A helical minibinder against a nuclear transport factor 2 family protein

The starting design is a 71-residue minibinder that lays its first and third helices against the N-terminal helix of its target, a nuclear transport factor 2 family protein from Pectinatus frisingensis.

Target sequence: MTVTNGILNFVNKREIQDLVSRYILALDEKCFNNKIFETIFAAQAGVKLPSIDSACGDIDTIMNLHRTLLSQFESTHHMSSDLLVVFITSKEAAVRCNLSVIHRYNKVGKEKNGEEFLIVRDVLEGKVRQIGNKWYFFDVCIKVIYRQ

Starting binder sequence: NPMTVEELKKLIKELADAMAAEVIEEFGDSENAERFKEEIAAMLKEDLSPDELFDAFVRLVRQFVDRVENQ

On binder helix 1, L15, A18, M19, V23, E26 and F27 cover target M1, V3, T4 and I7, while E22 hydrogen-bonds to the target backbone from T2 to T4. On helix 3, F54, V58, V61 and V65 meet target L8 and V11, and R62 and D66 form salt bridges with target E15 and K91, respectively. All structures and changes in binding described here come from computation, not measurement. Mutations are always in the binder, and each mutant is built from and compared with the incumbent, the best design up to that point.

The first mutant combines E22Y, V58F and R59K. Besides its backbone bonds, E22 hydrogen-bonds to the side chain of target T4; V58 rests on target V11, and R59 grazes target N133. Against the target, this mutant is predicted to perform far worse than the starting design. It cannot be placed reliably, so its contacts are unknown. Losing the carboxylate at 22 is a plausible cause, as is crowding at 58.

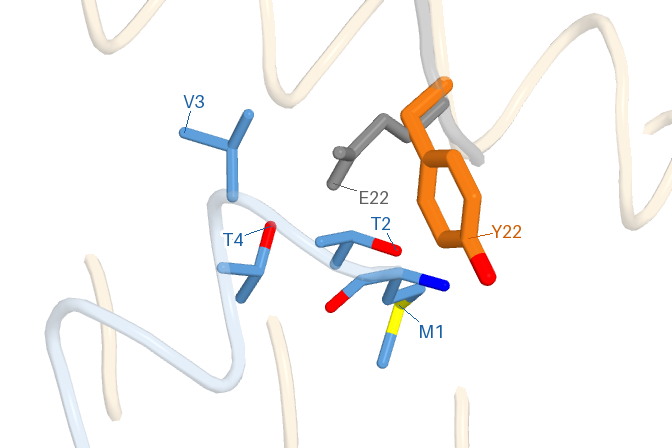
E22Y is laid onto the earlier design's pose beside target M1 to T4, with the old side chain gray, the new one orange and target residues blue. The close-ups each come from a single predicted structure, whose polar contacts are dashed; a bond that most other predictions lack is treated as absent in the text.

A18I replaces an alanine that lies against target V3. Predicted binding improves, and the mutant becomes the incumbent. Isoleucine keeps the same partner and probably covers more of its nonpolar surface, a gain that comes even though binder R62 loses a hydrogen bond to the backbone of target N133.

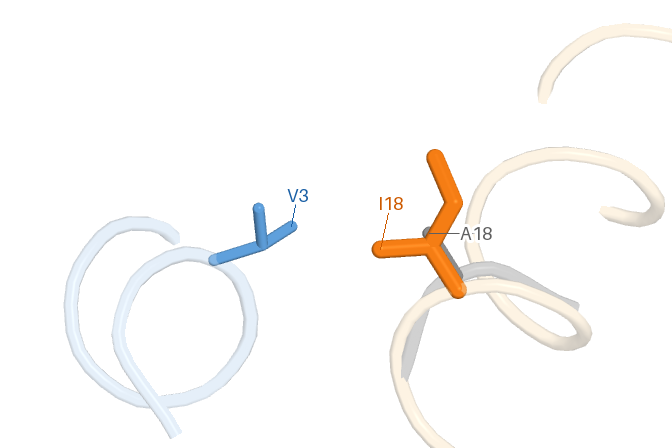
A18I is shown with target V3.

L15I, E22T, E26R and D66E come together. L15 touches target I7, E22 holds target T2 to T4, E26 bonds to the backbone of target M1, and D66 pairs with target K91. The change is predicted to hurt binding severely. No dependable pose emerges. Removing two acids from beside the target's N-terminus may be responsible, but the four mutations cannot be separated.

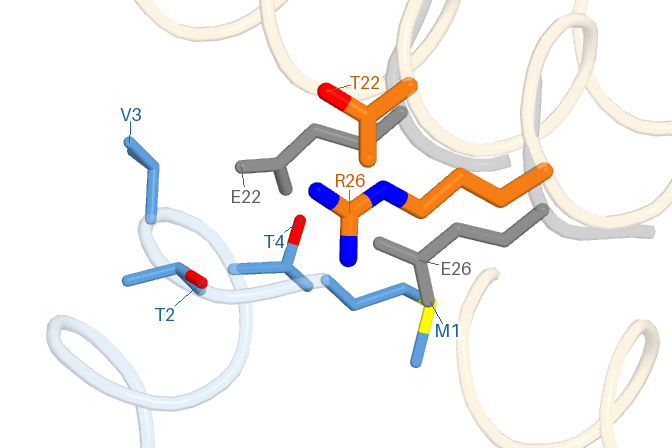
E22T and E26R are laid onto the earlier design's pose beside target M1 to T4.

The next mutant carries V23A, E26D, R59Y and R62V. V23 and E26 contact target M1, and R59 brushes target N133. R62 hydrogen-bonds to target N12, pairs with E15 and leans on Q130. Relative to the incumbent, the set seems in the model to strongly disfavor complex formation. D26 keeps its contacts and Y59 remains marginal, but A23 hardly reaches M1 and V62 only skims L8 and Q130. Valine can replace neither polar bond of the arginine, which probably contributes.

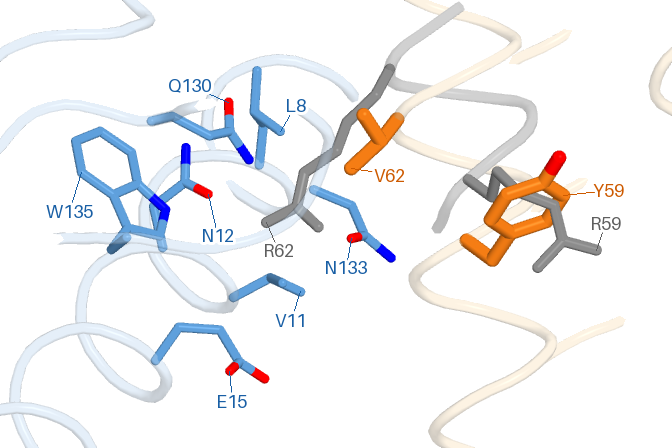
R62V and R59Y are shown with target residues including N12, E15, Q130 and N133.

E22D, E26D and V65T alter the two glutamates at the target's N-terminus and a valine against target L8. This mutant is computed to perform far worse than the incumbent. T65 still meets L8, but D22 loses every hydrogen bond, and D26 keeps its bond to M1 without the accompanying packing. Shortening both acids at once may leave them too little reach.

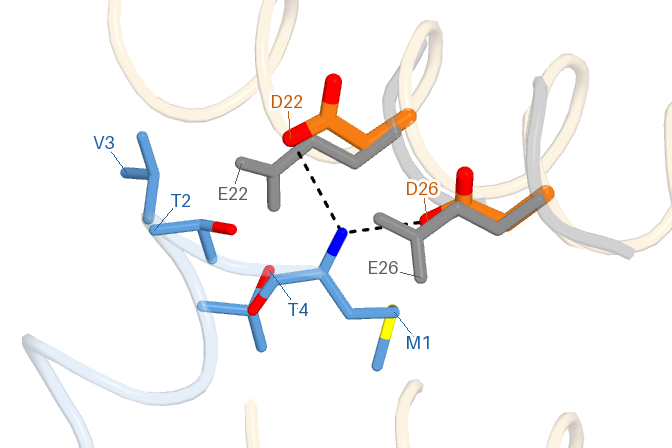
E22D and E26D are shown with target M1 to T4.

I18H changes only the residue covering target V3. Predicted binding is greatly weakened, and the model finds no convincing placement. A polar, flat imidazole is probably a poor substitute for an aliphatic group against valine.

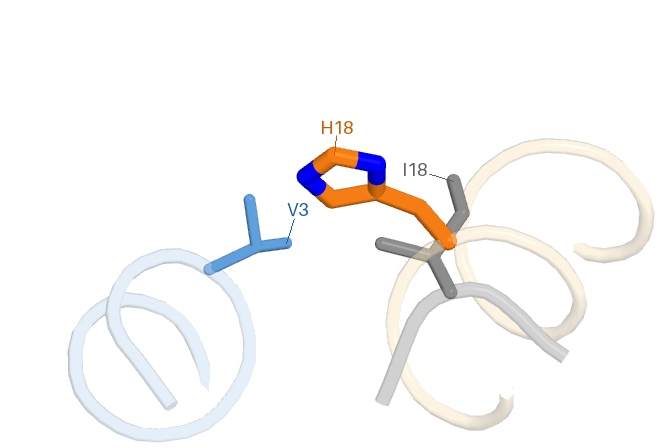
I18H is shown with target V3.

N1S, M19I, V61I and Q71N form the next set. M19 lies on target T4 and I7, and V61 on target L8; the two terminal residues have no lasting target contact. The change is predicted to help binding, and all four mutations pass into the new incumbent. I19 retains only T4 and I61 retains L8, while the bond from binder E26 to M1 and the packing of V65 on L8 lapse. The isoleucines may fit more snugly, but the contacts do not explain the gain.

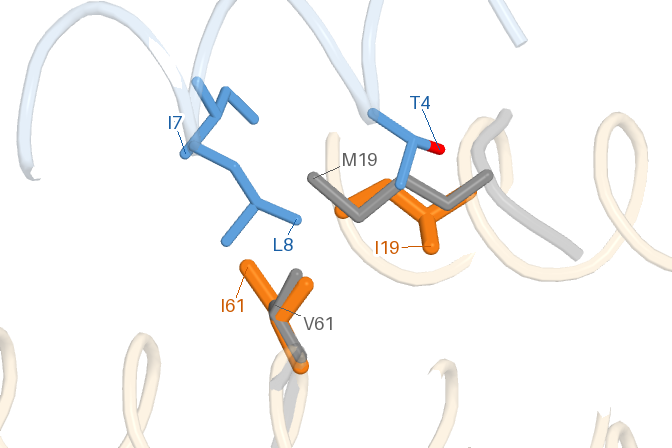
M19I and V61I are shown with target T4, I7 and L8.

V23M, I61V and R62N change the residues facing target M1, L8 and the N12 and E15 pair, respectively. The model suggests that they disfavor complex formation by a wide margin, and it offers no trustworthy pose. Asparagine is short and uncharged, so the salt bridge to E15 is presumably lost, although the other mutations may share the blame.

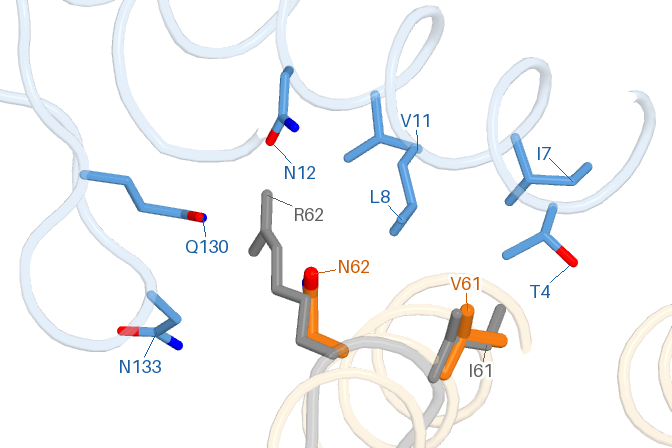
R62N and I61V are shown with target residues including I7, L8, N12 and Q130.

D66P replaces the aspartate paired with target K91. The mutant is expected to perform worse against the target than the incumbent. P66 makes only glancing contact with target M1, and binder R67 now lies near K91, positive charge against positive charge. Proline lacks a backbone NH, so it probably distorts helix 3 as well as giving up a polar contact.

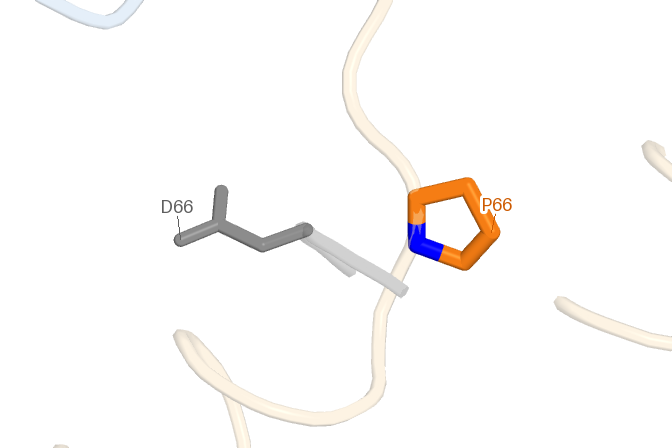
D66P is shown with the old binder laid onto the new pose and no target residue close enough to be drawn.

I18V, E22D, F27Q and V65Q are then combined. I18 covers target V3, E22 bonds to T2 through T4, F27 lies against M1, and V65 lightly touches T4 and L8. Predicted binding falls far below the incumbent's, with no well-defined complex. The set reduces nonpolar surface at three positions while shortening the acid, and the costs may add up.

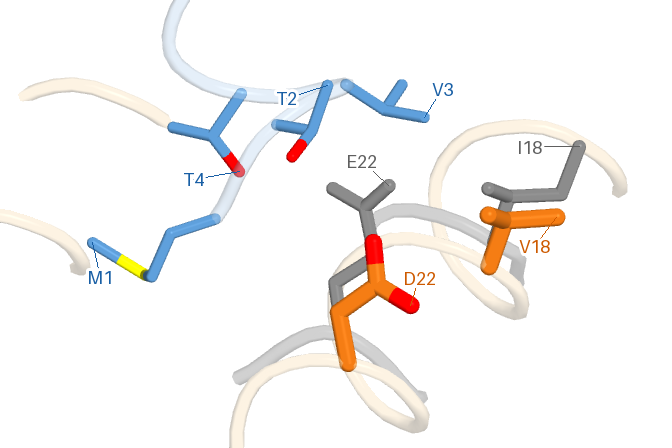
E22D and I18V are shown with target M1 to T4.

E22D is next made alone, at the glutamate that bonds to target T2, V3 and T4 and rests against M1 and V3. The change is predicted to hurt binding. Aspartate bonds to the T4 side chain and the backbone of M1, V3 and T4, but loses the bond to T2 and the packing with V3. The first turn of a helix exposes backbone NH groups that a carboxylate can cap, and glutamate's extra methylene appears to position that cap better.

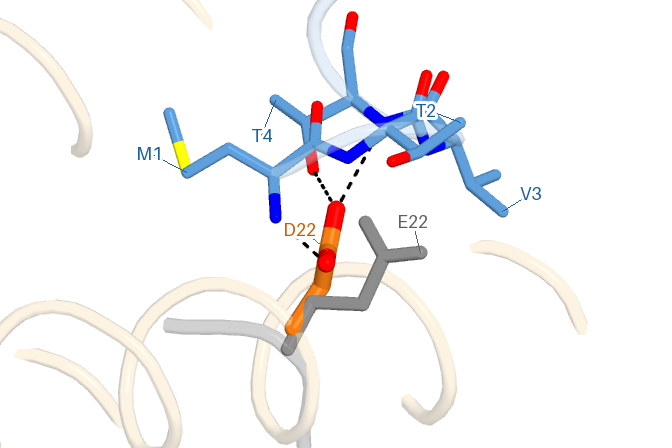
E22D is shown with target M1 to T4.

R62K exchanges the arginine bonded to target N12 and E15 for another base. Relative to the incumbent, it seems in the model to disfavor complex formation. Lysine keeps both interactions and adds contact with target L8, so the contacts alone do not account for the decline. Arginine's broad guanidinium group may bridge the two partners with better geometry.

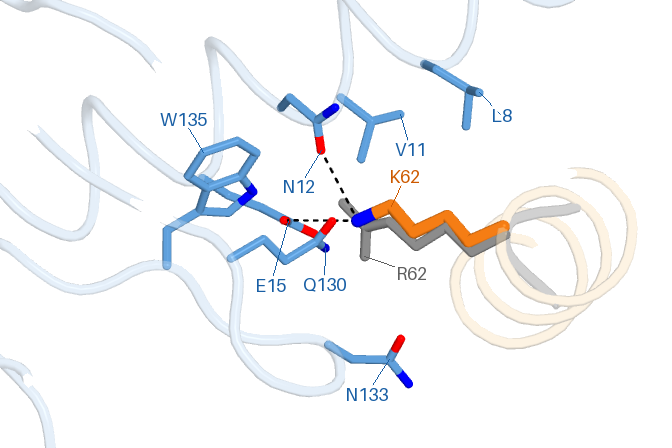
R62K is shown with target residues including L8, N12 and E15.

F27Y, L53A and F64L alter one residue that lies against target M1 and two with no persistent target contact. This mutant is predicted to outperform the incumbent and takes its place with all three mutations. Y27 stays on M1, A53 and L64 remain out of contact, and binder I61 now reaches target I7. A small resettling of helix 3 could be the reason, though no single mutation can be credited.

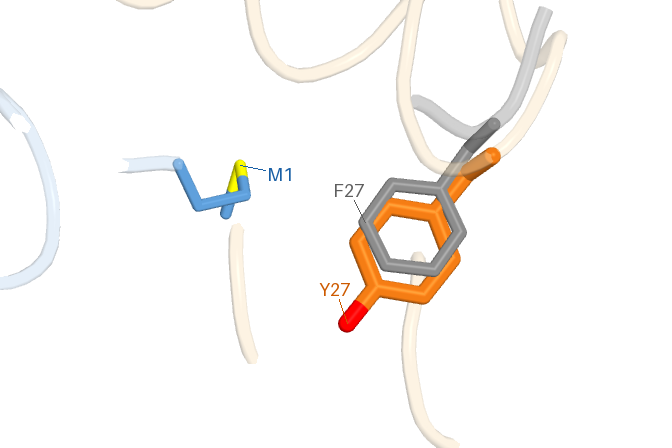
F27Y is shown with target M1.

I18M, E26L, Y27R and R62S follow. I18 covers target V3, and E26 and Y27 flank M1. In this incumbent, R62 engages target N12, E15, Q130 and the backbone of N133. Computed binding is much weakened, and the mutant has no reliable pose. Serine could hardly span the arginine's partners, and the cover over M1 and V3 changes at the same time.

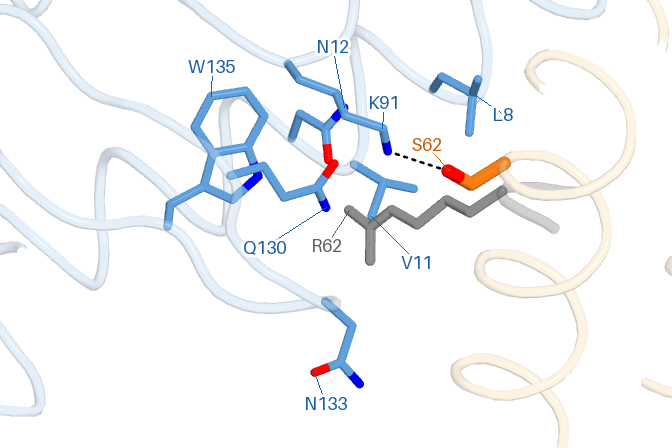
R62S is shown with target residues including N12, Q130 and N133.

R62E reverses the charge of that same arginine, the partner of target E15. The change is predicted to hurt binding badly. E62 merely brushes target L8, and across the interface binder I19 and E22 lose their hold on target T4. Repulsion from E15, together with the lost bonds, probably shifts the whole binder.

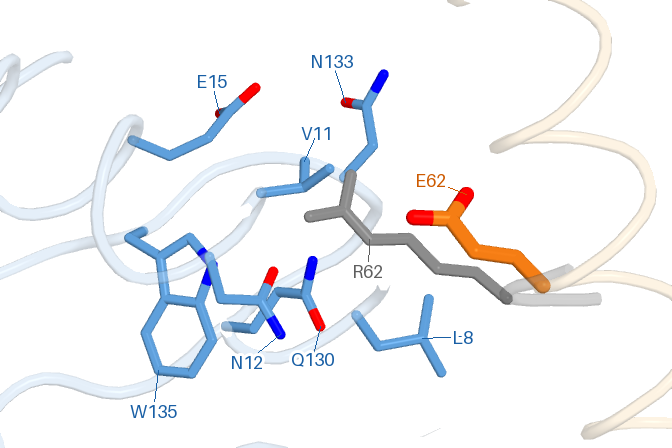
R62E is shown with target residues including L8, N12 and E15.

I61L, R62K and E69D affect the isoleucine on target I7 and L8, the arginine with its four partners, and a glutamate that grazes target S90. Together they are modelled as strongly disfavoring complex formation. L61 keeps both contacts, D69 has none, and K62 retains only the salt bridge to E15. Binder E22 also loses its bond to T2, and V23 and R59 lose contact. Lysine at 62 was already unfavorable alone, and its companions may compound the effect.

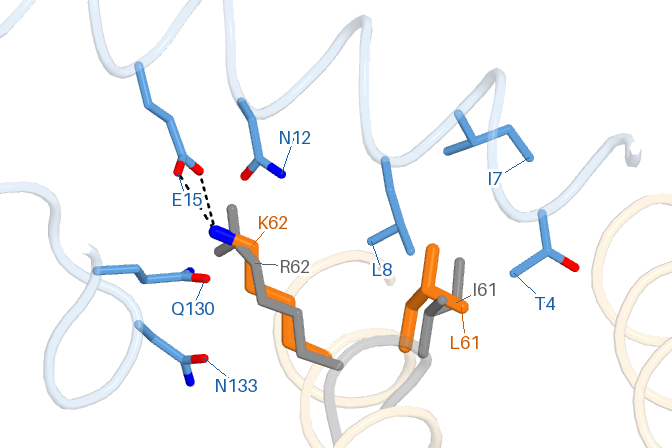
R62K and I61L are shown with target residues including I7, L8, N12 and E15.

D66N turns the aspartate paired with target K91 into an amide. The mutant is predicted to perform on par with the incumbent, which is retained. A hydrogen bond to K91 replaces the salt bridge. The charge thus appears dispensable, which suggests that the earlier cost of proline came from its backbone or from losing the polar contact altogether.

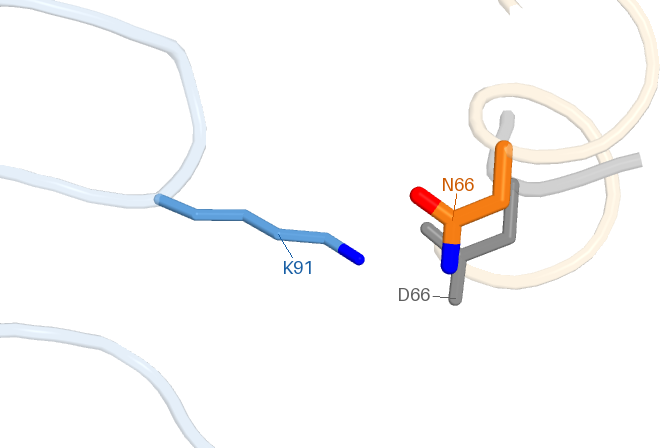
D66N is shown with target K91.

L15E, V23I, Y27R and R59Y change a leucine that skims target V3 and I7, two residues against M1, and an arginine resting on N133. Predicted binding is sharply weakened, and no credible pose is found. New charges beside nonpolar target residues are a likely burden, and E15 on the binder may also disturb its own packing, but no mutation is isolated.

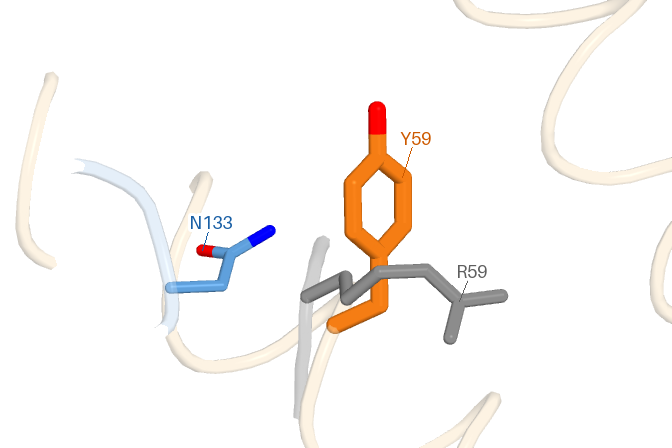
R59Y is shown with target N133.

The best design overall is the last incumbent, carrying N1S, A18I, M19I, F27Y, L53A, V61I, F64L and Q71N. Its interface is modelled with confidence, and it is predicted to bind far better than the starting design.

Final binder sequence: SPMTVEELKKLIKELADIIAAEVIEEYGDSENAERFKEEIAAMLKEDLSPDEAFDAFVRLIRQLVDRVENN

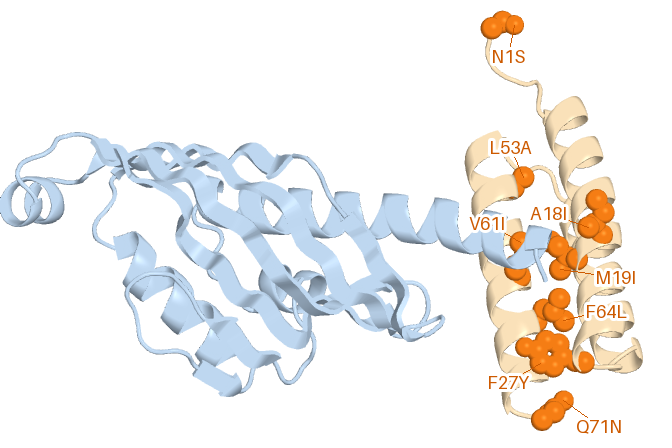
The final complex is shown with the target pale blue, the binder pale orange and the side chains that differ from the start as orange spheres.

The predictions favor a binder with two polar anchors and a nonpolar surface between them. Glutamate at binder position 22 caps the start of the target helix, and arginine at 62 joins target N12 and E15; even aspartate and lysine, their closest substitutes, fall short. Isoleucine at 18 suits target V3 better than alanine or histidine. Less directly tested are the residues that complete the best design's surface: I19 on target T4, V23, E26 and Y27 around M1, F57 on I7, I61 on I7 and L8, and F54 and V58 on V11. Position 66 accepts either aspartate or asparagine opposite target K91. The predictions argue against shortening either anchor, placing an acid at 62, putting proline at 66, or setting histidine against V3, and, more tentatively, against trading the nonpolar cover for polar or charged groups.